The starting design is a 117-residue nanobody (VHH) that sits against a largely hydrophobic surface of xyloside xylosyltransferase 1, spanning helices, loops and a strand edge.

Target sequence: MQKYFSKLYDYFSHVLFYFSIGLYRVLPGNFHRVILLDVDLKFTDDISKLYDRFKLFTDDNIIGIGREMQPVYRTLFTQYRNDHNGTRVGDPPPHGLPGFNSGVLLLDLDRMRDSKLYNSQLAEESLARLTGEFTFDGYLGDQDFYTLLGMKYPQLFHRLPCGWNRQLCRSKRRTGEEHIFDQYHRCDEEVKIYHGNCHAKFP

Starting nanobody: QLQLVESGGGLVQAGGSLRLSCTASGSTLIMGWFRQGPGKEREFVASIVVDTGETYYVDSVKGRFTISRDNAKNTLYLQMNSLKSEDTAVYYCAALSADGVVLFLHWGKGTRVTVSS

Predicted starting complex, target first:
């Protein structure tokens, strides 16, 4: 436990903390609300429409994020899902909790600075409890942290429609499980941002 | 597209010093150094907020490493003193660029630092 906990905290605090999860701590106070994007995106609509979605945040929302569009978290939560029959964790949309993808992030930095709940979840002990609660083993990227946090505290997250982060990667599409993959990967909305993750080609 | 070019890596004896450089091809909001040691994950080393000069360091390098920036050359530096074998790593320059309220994270190709005992 202590070795795992130390390794998890080191990773969390190093690579992604200052450039995503903890960005609000290193940006000047005159940055209030920002959009953080991966570099492998193709826009088909005006970014100002994405920015306007901050107006749709509920009082508890601090971060806007889209769902993961591959069955990544179906697999990563296997132990939790085996132990909790009927859980929504790792299940596909619309009824399940498929996890998040961090390729497009709306960060309300003011609310992140002020959120006692969010800030309490960055403590080492809180990370250990969160990963332990969901039987999550391995390294935490920013989207893994957001996914775990969203399983326990969904009120913090404004969910972006799939058209604002249409992920094109199909690397988790397995022979014989295509129908499962399609439940995660389907996006029936107008696409405004294509996300060329895993070197996927843009349409 | 923002380009980041690191230099200054090399072989150095424990207790020695080395200075890394990273030149950015355009405007940046925050620049920083990360490193990845053998068999380890990439970790944060230091950052600087371009407009204010405010700096932050991981605890393991405080008092030994100094991050700085030459605004005229758009160049980030990492002065590494009192080097230890555990500082052996590939060092990566990183930057956040801004286009209004939209931020992009960029990485350099890395420069290797080897600290021998």

Residues are numbered sequentially along each chain, not by an antibody scheme. Binder Val101 and Leu103 form backbone hydrogen bonds with the target strand carrying Ile35 and Leu37. Binder Phe34 and Phe44 cover the target's His14 to Phe19 stretch, while binder Leu29 rests on target Leu27 and Phe31. All structures and binding changes here are computed by a model, not measured.

Were the binder to take on F104L/L105D, the predicted result would be a large loss of binding. Binder Phe104 and Leu105 originally meet target Leu37 and Phe19, respectively, but this candidate cannot be placed reliably. A charge on that nonpolar surface may be costly, although neither mutation is isolated.

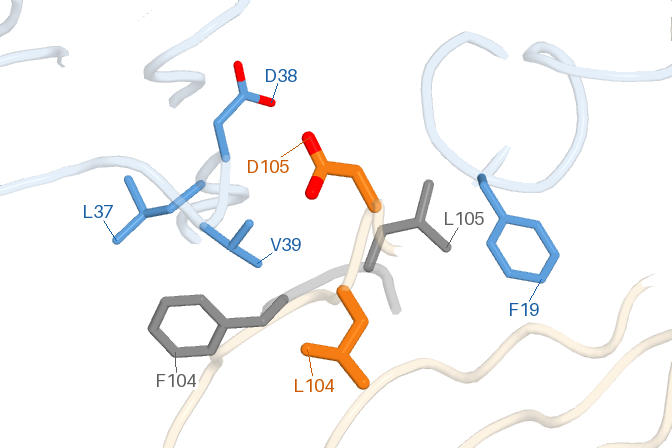
F104L/L105D is laid onto the earlier pose near target Phe19 and Leu37, with old side chains gray, new ones orange and target residues blue. Here and below, any dashes link polar atoms that lie close in one sampled model; the text goes by what most predictions agree on, which may be fewer bonds.

Binding is evaluated for L105F, which is predicted to help. Binder residue 105 moves from target Phe19 to Tyr18, and pairing two aromatic rings plausibly outweighs the lost contact between binder Val102 and target Ile35. L105F is carried forward.

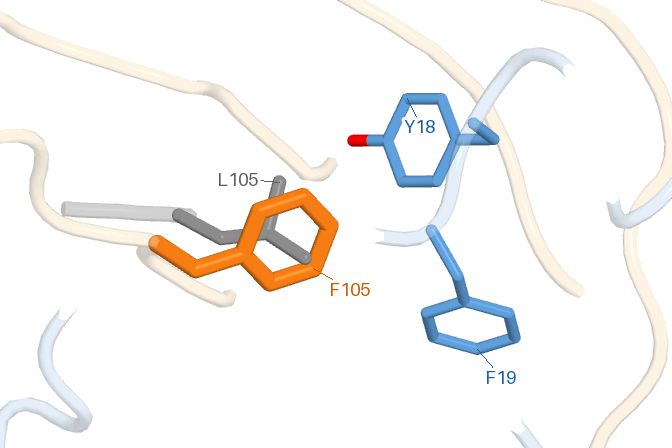
L105F is shown with target Tyr18 and Phe19.

Here L103I is examined, and modelled binding is diminished. Both side chains touch target Val34 and Leu36, but isoleucine keeps the backbone hydrogen bond to target Ile35 while losing that to Leu37. Branching close to the backbone may disturb the strand pairing, and binder Leu96 also leaves target Leu23.

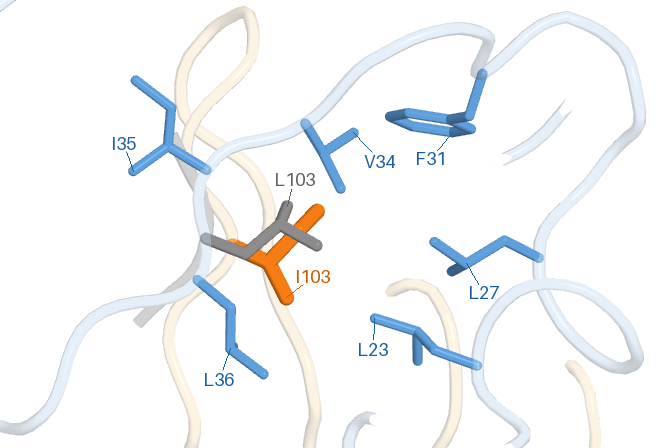
L103I is shown with target Val34, Ile35 and Leu36.

The V49I candidate, set against the best design so far, is predicted to be a roughly equivalent binder. Isoleucine firms up a marginal contact with target Val26, while binder Phe44 loses target His14 and binder Ser47 loses target Tyr18. These effects may cancel, and the mutation is not retained.

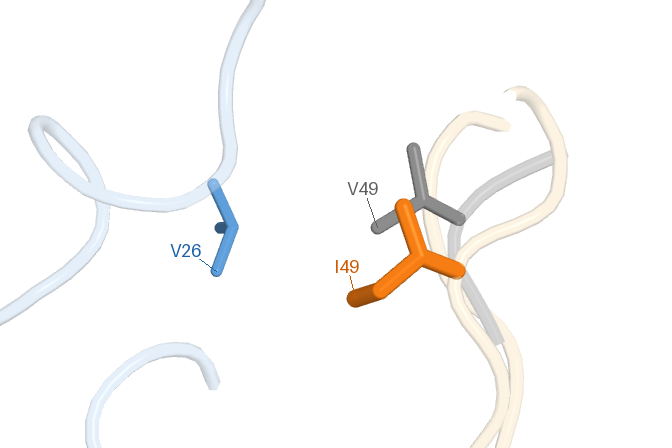
V49I is shown beside target Val26.

The L29W/S47F/A94F candidate is expected to bind less strongly. Binder Trp29 trades target Leu27 for Pro28, binder Phe47 trades target Tyr18 for Val26, and binder Phe94 finds no consistent partner. The pose shifts, perhaps from the added bulk, and binder Ile30, Phe44 and Phe105 all lose target Tyr18.

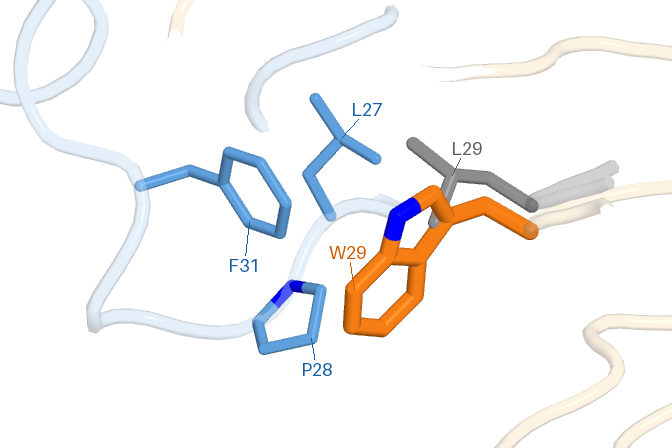
L29W is shown with target Leu27, Pro28 and Phe31.

Compared directly, S47I/A95V/F104L and the best design so far bind about equally in the model. Binder Leu104 still covers target Leu37, and binder position 95 remains without a lasting contact. Binder residues 44 and 47 lose target Tyr18 at no evident net cost. The candidate is set aside.

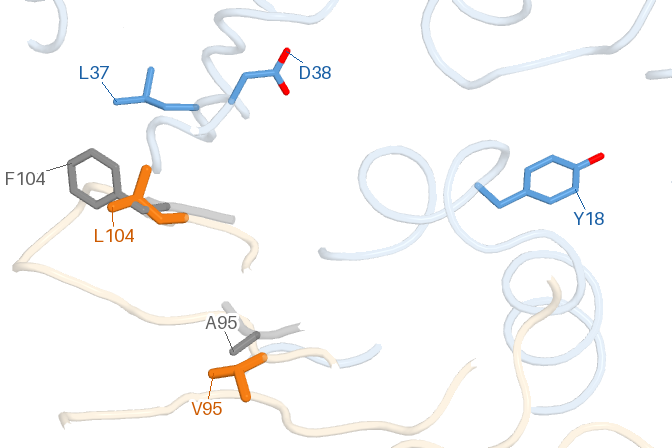
A95V/F104L is shown with target Tyr18, Leu37 and Asp38.

Were the binder to acquire V49I/F105D, computed binding would fall sharply. Aspartate replaces the ring that meets target Tyr18, and no dependable pose emerges. Since V49I alone is about neutral, the likely cause is a carboxylate at a hydrophobic site.

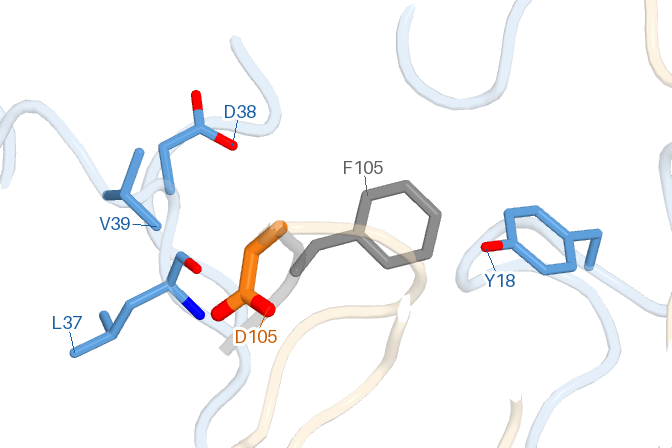
F105D is laid onto the earlier pose near target Tyr18, Leu37 and Asp38.

Evaluation of S47T/F104R predicts a gain in binding. Binder Thr47 keeps its contact with target Tyr18 and adds a hydrogen bond to it. Binder Arg104 still lies against target Leu37, presumably through its aliphatic stem, and binder Phe105 gains target Leu36. Either mutation could be responsible, and both are carried forward.

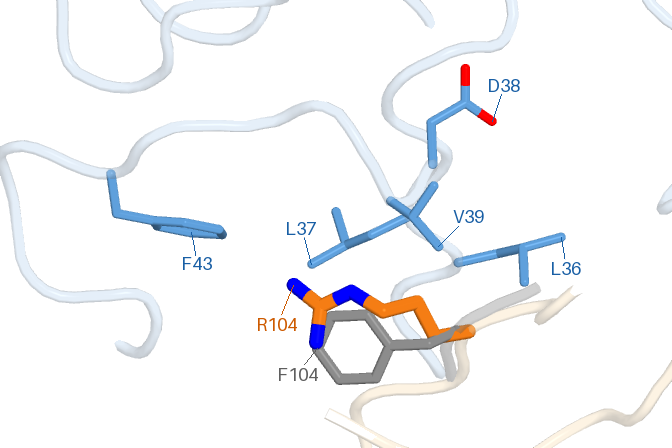
F104R is shown with target Leu36, Leu37 and Asp38.

Next V102F/L103M/F105I is examined, and predicted binding is essentially unaffected. Binder Phe102 adds target Ile35, binder Met103 adds target Leu27 and Phe31 with its backbone bonds intact, and binder Phe34 and Trp107 gain target Phe19. Binder Ile105, however, gives up target Phe17 and Tyr18, which may offset these gains. The set is not adopted.

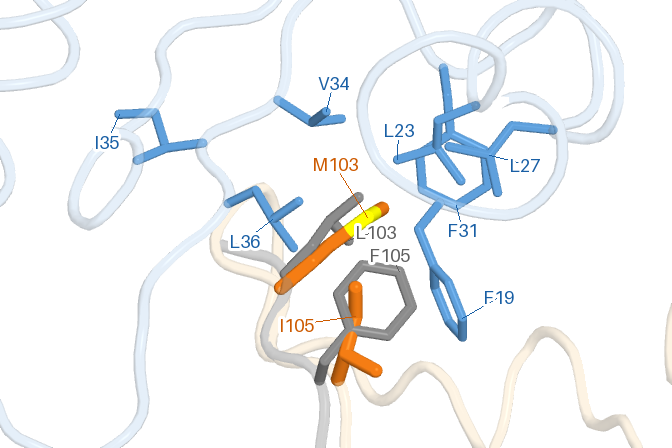
L103M/F105I is shown with target Leu27, Phe31, Val34 and Leu36.

Set against the best design so far, G32F/L103Y is modelled as a far weaker binder. Beforehand, binder Gly32 hydrogen-bonds through its backbone to target Tyr18 and binder Leu103 pairs with the target strand. Either new ring might crowd its site, but without a trustworthy pose the cause is unresolved.

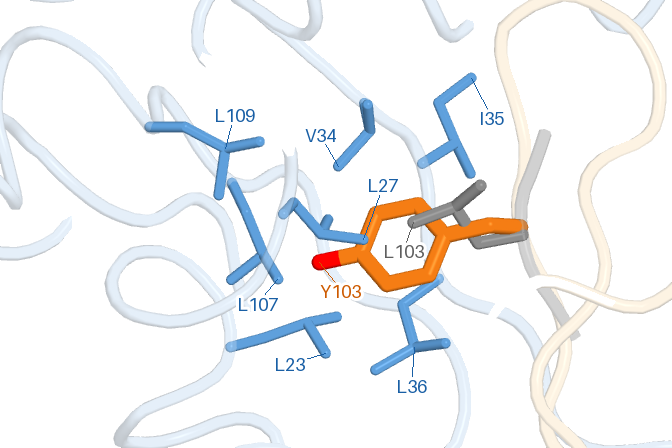
L103Y is laid onto the earlier pose among target Leu23, Leu27, Val34 and Leu36.

The T47D/V101F/V102N candidate is expected to bind much less strongly. Binder Asp47 loses the hydrogen bond to target Tyr18, and binder Asn102 leaves target Leu37 and only grazes Ile35 and Ile47. Binder Phe101 keeps its backbone bond and adds side-chain contact with target Ile35. Poorly satisfied polar groups could explain the loss, but the mutations are not separated.

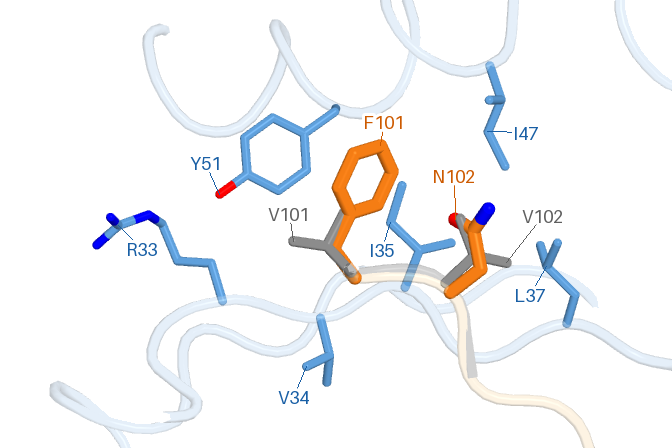
V101F/V102N is shown with target Ile35, Leu37, Ile47 and Tyr51.

Between Y56L/V102A/F105N and the best design so far, the candidate has the weaker predicted binding. Binder residue 56 moves from target Phe17 to His14, and binder Ala102 scarcely reaches target Leu37 and Ile47. Binder Asn105 loses target Phe17 and merely brushes Tyr18, Leu36 and Val39. Reduced hydrophobic coverage is a plausible shared cause.

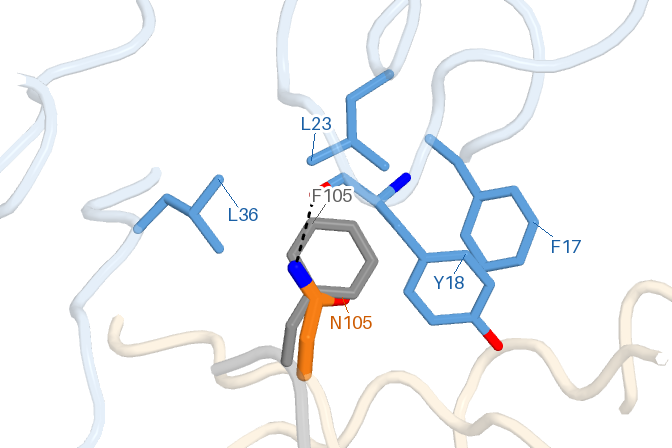
F105N is shown with target Phe17, Tyr18 and Leu36.

Were the binder to take on V102A alone, the model predicts little change in binding. Valine's contacts with target Leu37 and Ile47 become marginal, so they seem to contribute little. This points to Y56L, F105N or both for the preceding loss. Valine stays in place.

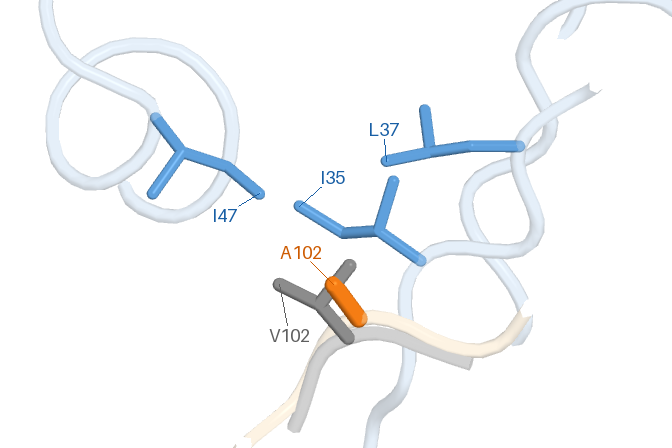
V102A is shown with target Ile35, Leu37 and Ile47.

Binding is evaluated for L29W/F105H, which is predicted to hurt. Binder Trp29 adds target Pro28. Binder His105 keeps target Leu36 and hydrogen-bonds to the backbone of target Phe19, but leaves Phe17 and Tyr18. Target Tyr18 also loses binder Phe34 while gaining binder Tyr56. The new bond may not repay the lost aromatic contacts, though L29W could contribute too.

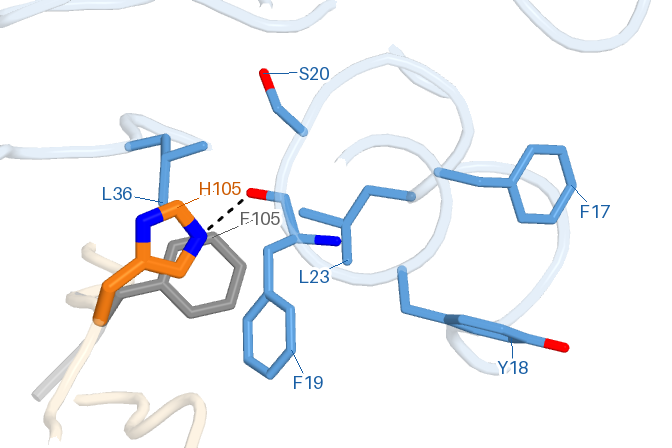
F105H is shown with target Phe17, Tyr18, Phe19 and Leu36.

Here V101P is examined, and computed binding is about unchanged. Proline preserves both the contact with target Tyr51 and the backbone hydrogen bond with target Ile35. As proline has no amide hydrogen, that bond presumably uses its carbonyl. The mutation is not kept.

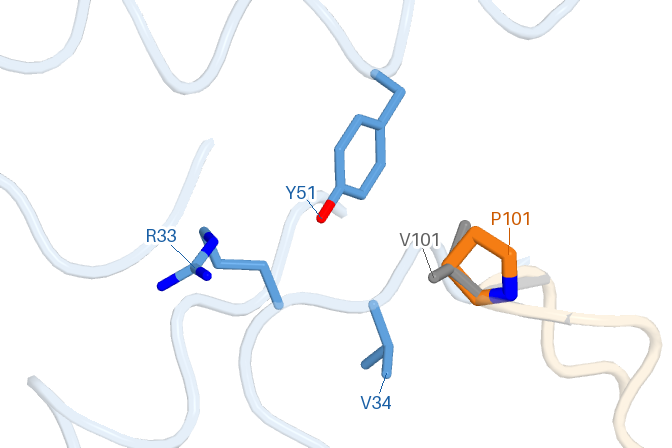
V101P is shown with target Arg33, Val34 and Tyr51.

The V49I/V102A/H106Y candidate, set against the best design so far, is predicted to be a stronger binder. Binder Ile49 reaches target Val26 and binder Tyr106 reaches target Val39, both from positions that lacked a stable contact, while binder Ala102 loosens its hold on target Leu37 and Ile47. Wider nonpolar coverage may explain the gain. V49I and V102A are each about neutral in earlier candidates, but H106Y is not tested alone. All three are carried forward.

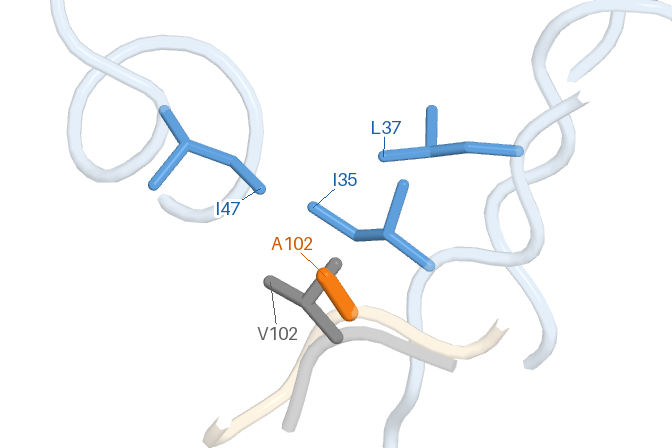
V102A is shown beside target Ile35, Leu37 and Ile47.

The I49V/R104F candidate is expected to bind far less strongly. Binder Val49 and Phe104 still meet target Val26 and Leu37, respectively, so local contacts do not explain the result. Elsewhere, binder Met31 and Gly32 lose their backbone hydrogen bonds to target Tyr18, suggesting an indirect effect of one or both reversions.

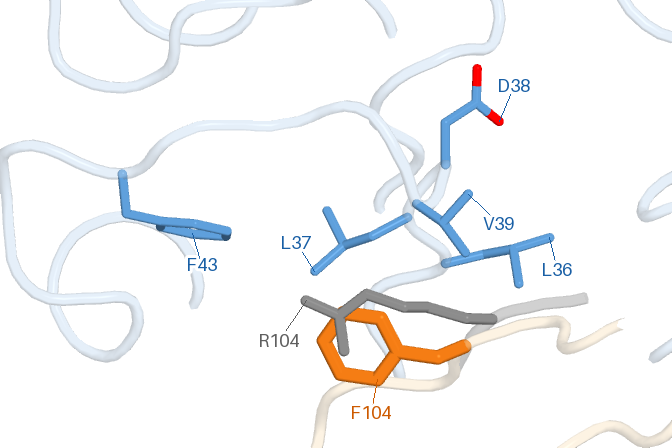
R104F is shown with target Leu37, Asp38 and Phe43.

The best design overall carries S47T/V49I/V102A/F104R/L105F/H106Y. Its interface is modelled with confidence, and it is predicted to bind far better than the starting nanobody.

Final sequence: QLQLVESGGGLVQAGGSLRLSCTASGSTLIMGWFRQGPGKEREFVATIIVDTGETYYVDSVKGRFTISRDNAKNTLYLQMNSLKSEDTAVYYCAALSADGVALRFYWGKGTRVTVSS

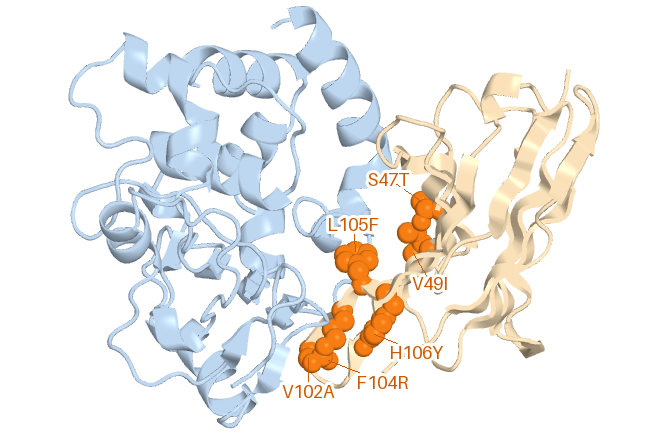
The final complex is shown with the target pale blue, the binder pale orange and side chains that differ from the start as orange spheres.

The predictions favor a binder that surrounds target Tyr18 while pairing with the target strand at Ile35 and Leu37. Around that tyrosine, the binder supplies the rings of Phe34, Phe44 and Phe105, plus hydrogen bonds from Thr47 and the backbone of Met31 and Gly32. Single mutations support phenylalanine over leucine at binder position 105 and leucine over isoleucine at 103. Binder Thr47 with Arg104, and Ile49 with Ala102 and Tyr106, are favored as combinations. Binder position 101 tolerates proline, and 102 accepts a small nonpolar side chain.

The model most clearly disfavors aspartate at binder position 105. On evidence from combined mutations only, it also disfavors asparagine or histidine there, aspartate at 47 alongside asparagine at 102, and bulky rings introduced together at 32 and 103 or at 29, 47 and 94.